# Side-chain replacements in a minibinder against translation initiation factor IF-3

The binder covers a surface of translation initiation factor IF-3 that runs from a group of strands and their loops onto a long helix. Hydrophobic side chains lie there among glutamines, lysines and an arginine.

Target sequence: MPLGDCNISTPDNKQNRKNQEIRVPRVRVIGSDGEMVGVLSRDEALAKAEEEGLDLVEIQPQADPPVCKIMDFGKFKFEQQKKANEAKKKTKQVEIKELKFRPVTDEGDYQIKLRNMRRFLEEGDKVKVNIRFRGREMSHQELGREMAARIEADLGEDIVIESRPRLEGRQMVMMIAPKKKI

Starting binder, a helical design of 72 residues: SSPAERRERARLIRAMEARMGELHRAFSRGKISERLFVRLAMDYFPYRQFYEDVEPLRDFLAELDRTLEALQ

Computed backbone of the complex, before any changes:
């Protein structure tokens, strides 16, 4: 009895057929070693898989004849689900966290935001720094550059500036990413 | 995943299935090697079955298109 419930999320409604689920009279068989065996009857293909203690798995059901492979399907599913989960985490876990500053920000508020930026970057997220200018502050854009420079300096060398500070309308925007380790 | 992503994934799967059919026919006519066909069939299987995200499917579809163009 297999351990636990199979939580594999399949993107379509069809499951790959294996062994006795394969109903077609002839199949093209790829051996367990990855070499093409050729076109075999269903029964010959099943016997070949059984000889090796493996499964006959239908990998391309729309082909004529359908293509099957001899493999340990349970092990293959486990390994492929693991790879898909790793790829999904890498792709889906990167978020962009926006933090808003003014050109002149009081020290207490700054320190809170700096702590949050460090936490987000440690978690692998990107940080979008948005320095908003209000009213007469627009005539003092150098203060925005000074704030951006302060943020960069305070975050240290474990970050990468993906986009340098630039003015976008009434706000100065900088994008920061965690340093990629190789 | 969003409804838009699910629709796009379904479209990509159909496109990949069409390309795999073309590759199988090219193999049957001797236009691609046994080794290349087996590799692509084995790559196709996990992308169809286990990947929900559209980016890996787009990447593989682009590889299939390049392969089929190279047969011309």
């Amino acid at each position: 009895m297999p351990l636990g419930d199979c939580n594999i999320s399949t993107p379509d409604n069809k499951q790959n057929r294996k062994n006795q689920e394969i109903r077609v009279p002839r199949v093209r068989v790829i051996g367990s070693d990855g070499e093409m065996v050729g076109v075999l009857s269903r029964d010959e293909a099943l016997a070949k898989a059984e000889e090796e203690g493996l499964d006959l798995v239908e990998i391309q059901p729309q082909a004529d004849p359908p293509v099957c492979k001899i493999m340990d399907f349970g092990k293959f599913k486990f390994e492929q689900q693991k790879k898909a989960n790793e790829a999904k985490k890498k792709t889906k876990q990167v978020e962009i966290k926006e933090l808003k500053f003014r050109p002149v920000t009081d020290e207490g508020d700054y320190q809170i935001k700096l702590r949050n930026m460090r936490r987000f970057l440690e978690e692998g997220d990107k940080v979008k720094v948005n320095i908003r200018f209000r009213g007469r502050e627009m005539s003092h854009q150098e203060l925005g550059r000074e704030m951006a420079a302060r943020i960069e300096a305070d975050l240290g060398e474990d970050i990468v500036i993906e986009s340098r500070p630039r003015l976008e309308g009434r706000q100065m925007v900088m994008m920061i990413a965690p340093k990629k380790k190789i | 995943s969003s409804p838009a992503e699910r629709r796009e994934r379904a479209r990509l799967i159909r496109a990949m299935e069409a390309r795999m059919g073309e590759l199988h026919r090219a193999f049957s006519r001797g236009k691609i090697s046994e080794r290349l066909f087996v590799r692509l069939a084995m790559d196709y299987f996990p992308y169809r079955q286990f990947y929900e995200d559209v980016e890996p499917l787009r990447d593989f579809l682009a590889e299939l298109d390049r392969t089929l163009e190279a047969l011309q």

Binder helix 1 lies along the target's Q60 to D64 stretch and reaches its R28. Helix 2 crosses target I30, V67, I59 and F76, and the following loop meets target A84 and K88.

Every structure and effect described here is computed, and binding has not been measured. Each variant is built from the best design so far and compared with it. Replacements always name binder residues.

## Y44R and F45L

Binder Y44 only grazes target I59 and Q62, while F45 rests against target N16, I59, F73 and F76. The double replacement is predicted to bind far worse, and the variant cannot be placed reliably on the target. Losing the phenylalanine ring from a hydrophobic patch is a plausible cause, but the new arginine may also contribute.

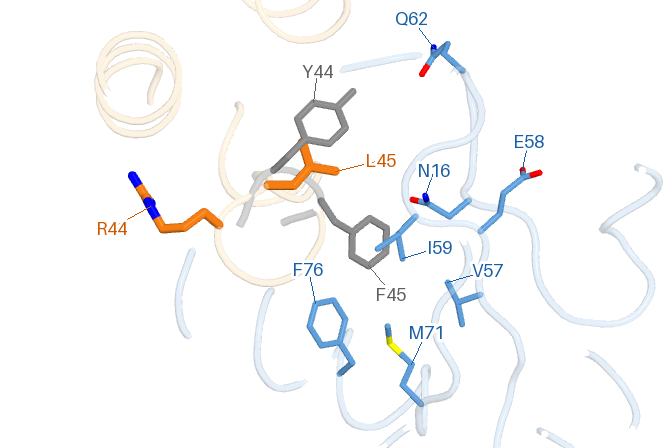
Y44R and F45L laid onto the earlier pose near target I59, Q62 and F76, with old side chains gray, new ones orange and target residues blue. Dashes in these pictures mark polar contacts in a single prediction; the text goes by what most predictions agree on, which may be fewer bonds.

## M42G

Binder M42, in helix 2, lies against target K69. With glycine here, the modelled interaction gets much weaker, and no dependable placement emerges. Glycine removes the side chain and tends to destabilize helices, either of which could explain the result.

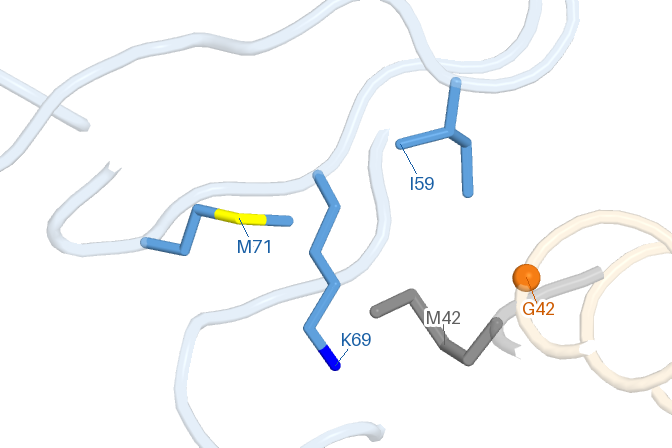
M42G beside target I59, K69 and M71.

## D53L

Binder loop residue D53 makes only glancing contact with target K88, T91 and K92. Leucine leaves predicted binding about the same, so the starting design stays. The new side chain meets target K88 and T91 in a shifted pose, but the added contact apparently brings no net benefit.

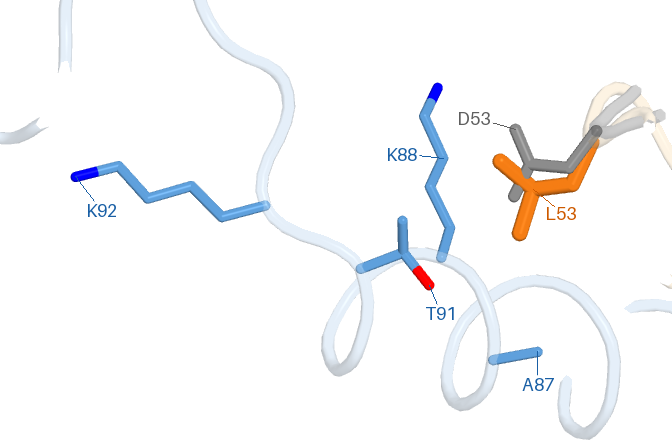
D53L with target A87, K88, T91 and K92.

## Q49N and D53N

Binder Q49 skims target K14, Q15 and N16, as D53 does target K88, T91 and K92. Asparagine at both positions is predicted to strengthen binding, and both replacements are carried forward. N49 just reaches target N16, while N53 settles against target K88. A shorter side chain at 49 or a neutral one at 53 may fit better, but their effects cannot be separated.

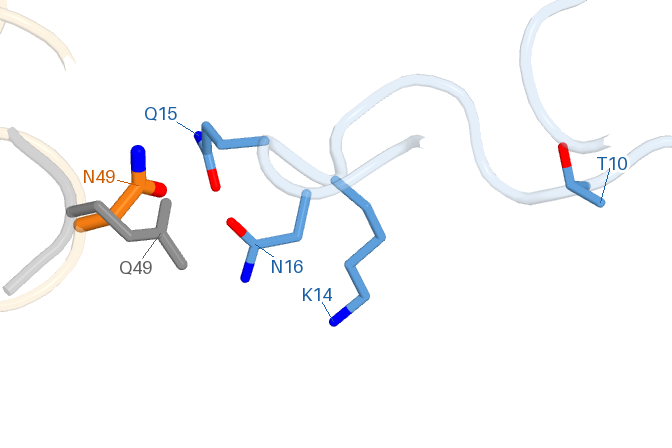
Q49N near target K14, Q15 and N16.

## H24Q and R48T

In the best design so far, H24 hydrogen-bonds to target R28 and touches target A63, while R48 brushes target Q15. This variant is predicted to bind worse. Q24 contacts target A63 and D64, bonding to the latter's backbone instead of to R28, and T48 finds no lasting partner. Binder M20 also loses its backbone hydrogen bond to target Q60. The lost bonds may matter, though neither replacement is tested alone.

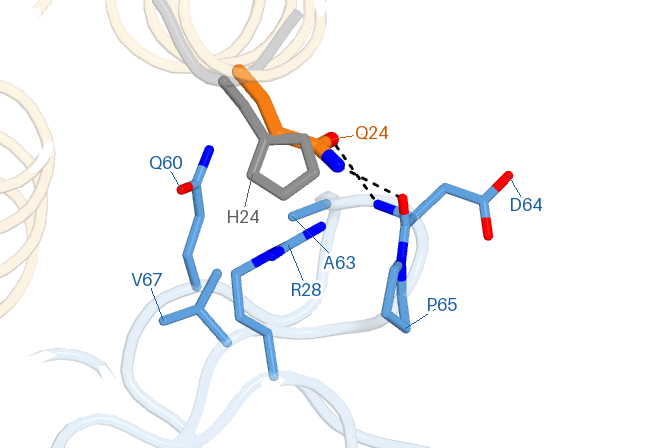
H24Q among target R28, Q60, A63 and D64.

## V38A and N53D

Binder V38 sits against target I30, and N53 against target K88. Shrinking the valine while restoring the aspartate is predicted to weaken binding. A38 still reaches target I30, but D53 has no consistent contact. Reduced hydrophobic burial, the lost lysine contact or both could be responsible.

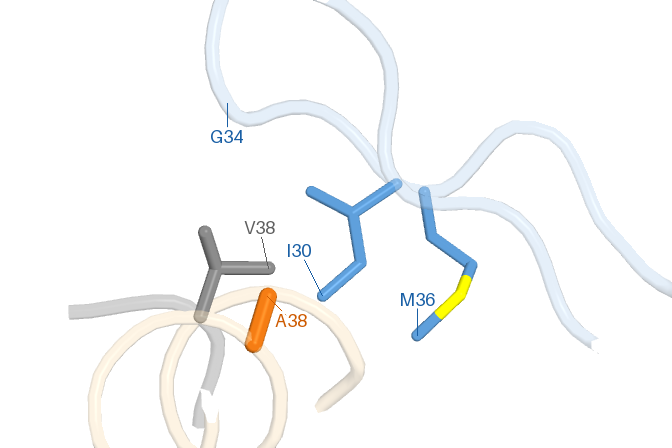
V38A beside target I30, G34 and M36.

## V38S

Here V38, the binder's contact with target I30, becomes serine while N53 stays. The modelled interaction gets weaker. Serine still touches target I30, but a small polar group is probably a poorer partner for isoleucine than valine's branched hydrocarbon. A preference for nonpolar bulk would also fit the alanine variant.

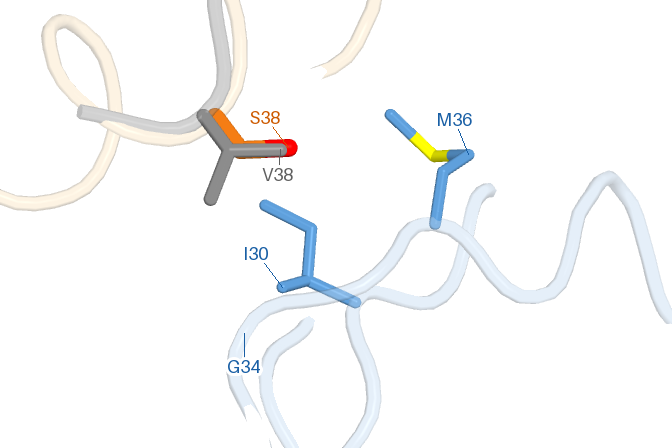
V38S beside target I30, G34 and M36.

## M20Y

Binder M20 leans on target Q60 and hydrogen-bonds to it through the backbone. Tyrosine is predicted to weaken binding greatly, leaving the binder's position uncertain. Tyrosine has the same backbone groups, so the likely difficulty is fitting a rigid ring where flexible methionine lies.

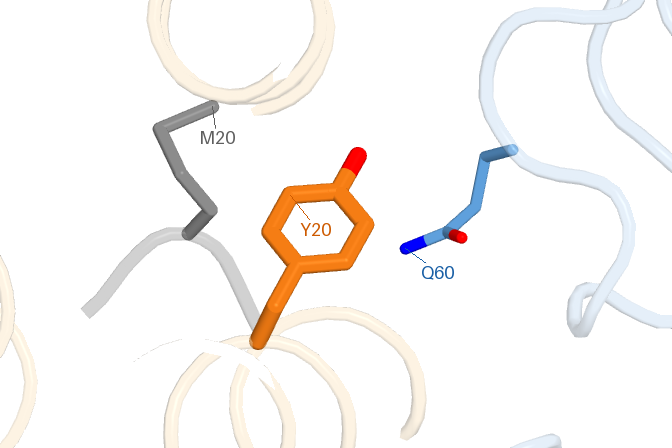
M20Y next to target Q60.

## N49V

Binder N49, late in helix 2, has only marginal contact with target N16. The valine variant is predicted to bind better and becomes the best design so far. V49 rests against target Q15. Elsewhere, binder Y44 meets target Q60, binder R48 bonds to the backbone of target I59, and binder Y51 reaches target A87. These scattered gains suggest that the whole helix sits more snugly.

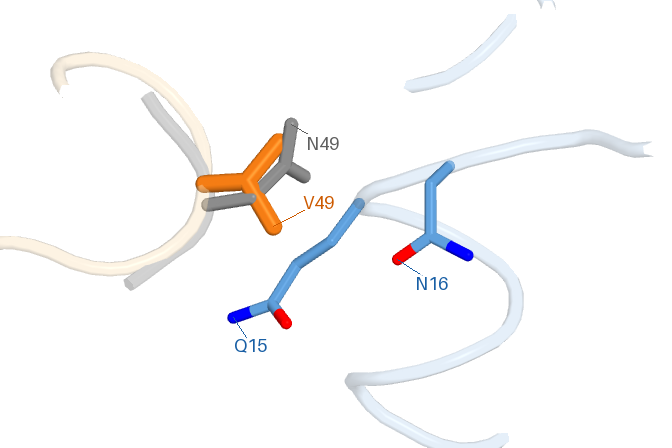
N49V with target Q15 and N16.

## I13V

Binder I13, in helix 1, has no persistent contact with the target. Predicted binding is essentially unchanged with valine, and isoleucine is retained. V13 likewise has no partner on the target, which probably explains why losing one carbon matters so little.

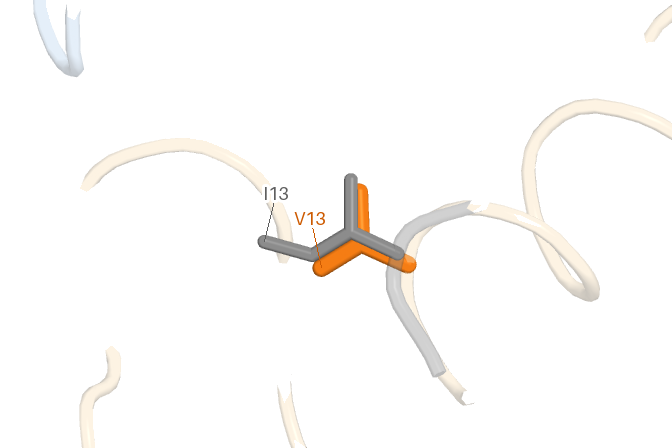
I13V, with no target residue near enough to be drawn.

## H24Y

This replacement puts tyrosine where H24 bonds to target R28 and touches target A63. The modelled interaction becomes far weaker. Y24 contacts target A63, V67 and the D64 backbone, but no longer bonds to R28. Binder M20 also parts from target Q60, and binder F27 from target R28. Both variants at position 24 give up the same hydrogen bonds, suggesting that histidine's size and geometry suit this site.

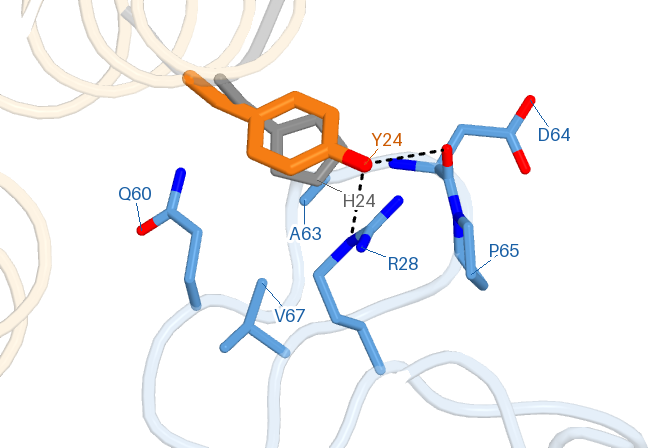
H24Y among target R28, A63, D64 and V67.

## F27V

The ring of binder F27 lies against target R28 and M36. With valine, the design is predicted to bind much worse. V27 keeps no regular contact, the pose shifts, and the hydrogen bonds to target R28 and Q60 disappear. Valine may be too short to bridge the gap, and its branching next to the backbone is also less favorable in a helix.

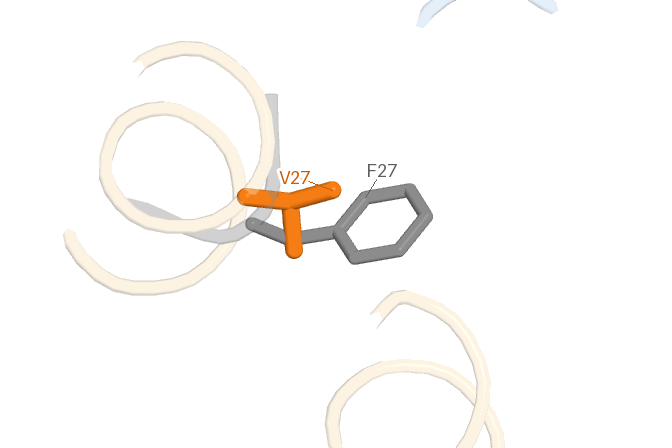
F27V with the old binder laid onto the new pose and no target residue close enough to draw.

## M42W

Binder M42 now touches both K69 and F76 of the target. Tryptophan is predicted to weaken binding sharply. W42 keeps those partners and adds target I59 and M71, yet binder R48 loses its bonds to the backbone of target Q15 and I59, and binder F37 leaves target M36. The bulky ring seems to gain local contact at its neighbors' expense. Together with the glycine result, this points to a site suited to a medium-sized, flexible side chain.

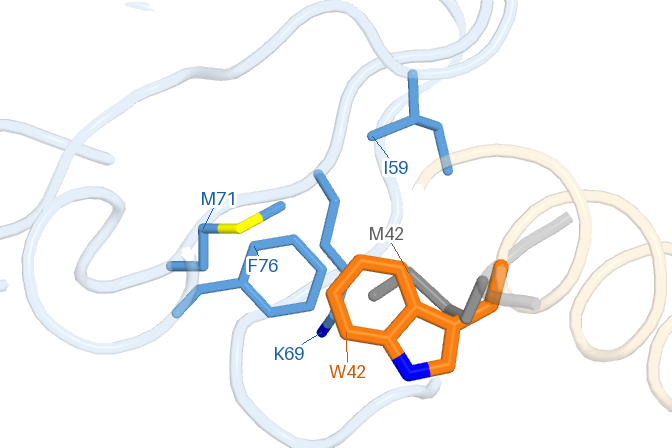
M42W with target I59, K69, M71 and F76.

## E34L

Binder E34 touches target M36 and sits near the like charge of target E35. When leucine takes its place, the modelled interaction gets weaker. L34 contacts target I30, E35 and M36, but the pose shifts, and binder H24 and F27 both lose target R28. That rearrangement may cost more than removing the repulsion gains.

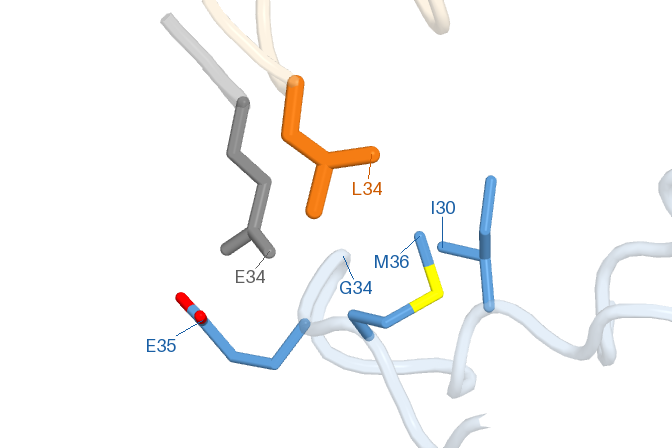
E34L near target I30, E35 and M36.

## Y51N and E55D

Binder Y51 covers target A84 and A87, while E55, in helix 3, only skirts target T91 and K92. Together the replacements are predicted to weaken binding. Neither new residue holds a contact, the pose moves, and binder E52 loses its salt bridge to target K88. Uncovering the two alanines is a reasonable explanation, although a role for E55D cannot be excluded.

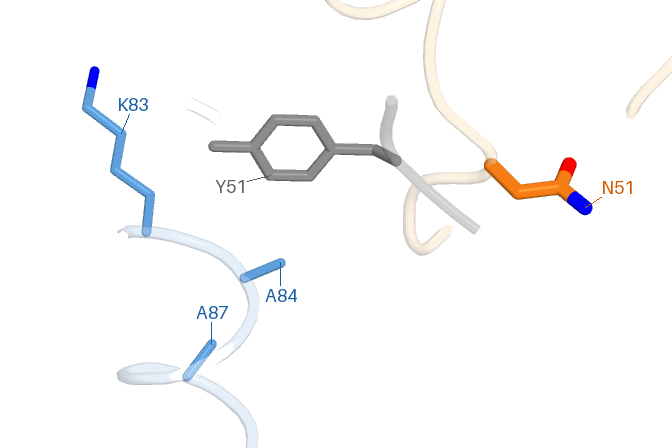
Y51N beside target K83, A84 and A87.

## F45D

Binder F45 nestles among target N16, V57, I59, M71, F73 and F76. The aspartate variant is predicted to bind far worse, with no trustworthy arrangement of the complex. Burying a small charged group in this largely hydrophobic patch would be costly, and the ring's packing would be lost too. This time the effect belongs to position 45 alone.

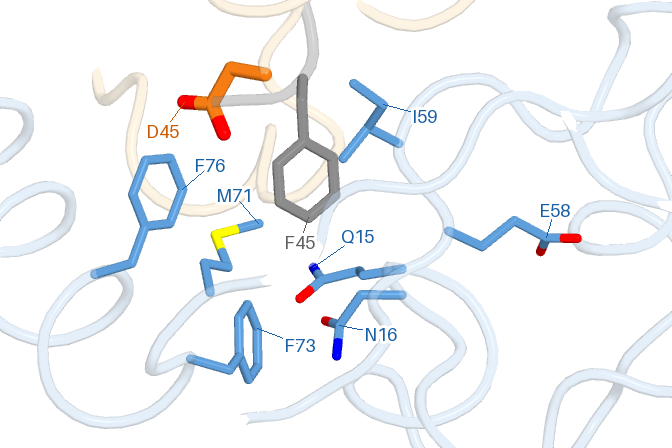
F45D laid onto the earlier pose, near target N16, I59, M71, F73 and F76.

## F27L

This replacement puts leucine where F27 meets target R28 and M36. The variant is predicted to bind far better and becomes the best design so far. L27 keeps target R28 but not M36, binder H24 gains target D64, and binder E34 is no longer close to target E35. Leucine may provide reach that valine lacks while fitting more easily than phenylalanine, though these modest contact changes do not fully explain so large an effect.

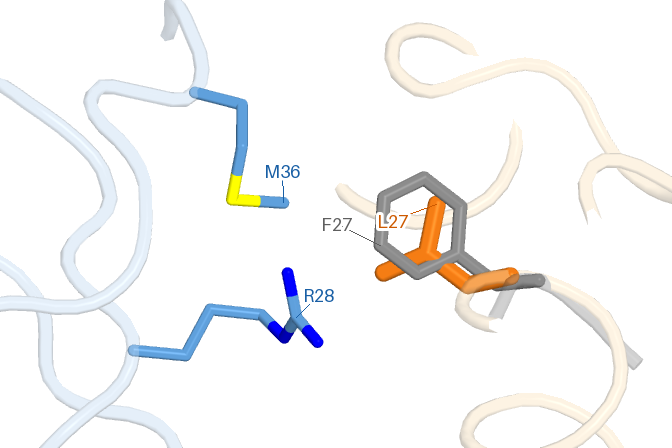
F27L with target R28 and M36.

## F45I and V49H

Binder F45 occupies the patch around target I59, M71 and F76, while V49 now only grazes target N16. With isoleucine at 45 and histidine at 49, the modelled interaction is much weaker, and neither is kept. I45 retains only target I59 and F76, while H49 touches target Q15 and bonds to target N16. The pose shifts, and the hydrogen bonds from binder M20 and H24 are lost. Poorer filling of the patch would agree with the other variants at 45, but the histidine may share responsibility.

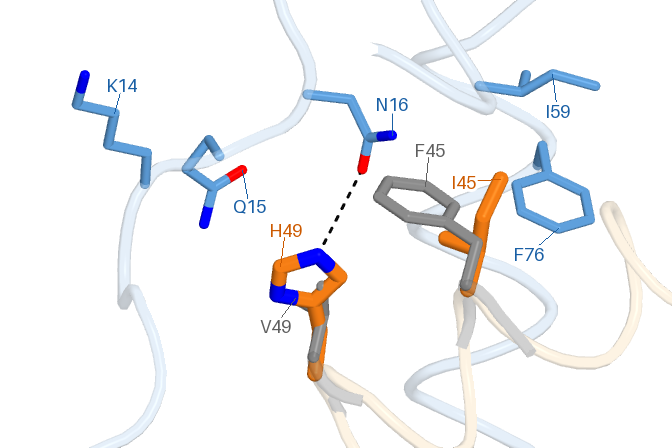
F45I and V49H near target Q15, N16, I59 and F76, with the old binder laid onto the new pose.

## The resulting design

The best design overall is the F27L variant, which differs from the start by F27L, Q49V and D53N. It is predicted to bind far better than the starting design, and its interface is modelled with confidence.

Final sequence: SSPAERRERARLIRAMEARMGELHRALSRGKISERLFVRLAMDYFPYRVFYENVEPLRDFLAELDRTLEALQ

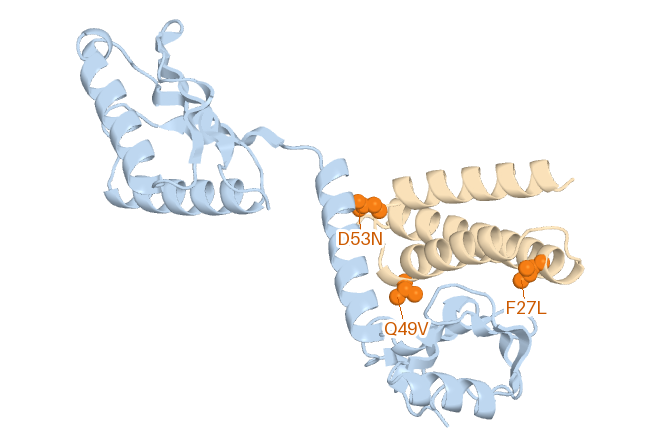
The whole final complex, with the target pale blue, the binder pale orange and side chains that differ from the start as orange spheres.

## What this target wants from a binder

Along binder helix 2, the predictions favor well-fitted hydrophobic side chains: phenylalanine at 45 for the patch formed by target V57, I59, M71, F73 and F76, methionine at 42 against target K69 and F76, and valine at 38 against target I30. At 49, valine is preferred to asparagine.

On helix 1, they favor methionine at 20 beside target Q60, histidine at 24 to hydrogen-bond with target R28, and leucine at 27 to lie against that arginine. In the binder loop, the best model has Y51 over target A84 and A87, E52 paired with target K88, and N53 bonded to target T91, although their individual contributions are not isolated.

The predictions argue against aspartate at 45, very small or very bulky residues at 42, tyrosine at 20 or 24, valine at 27, serine at 38 and leucine at 34. Extra contact at one position is a poor guide, because several variants that add it disturb existing hydrogen bonds and are predicted to bind worse.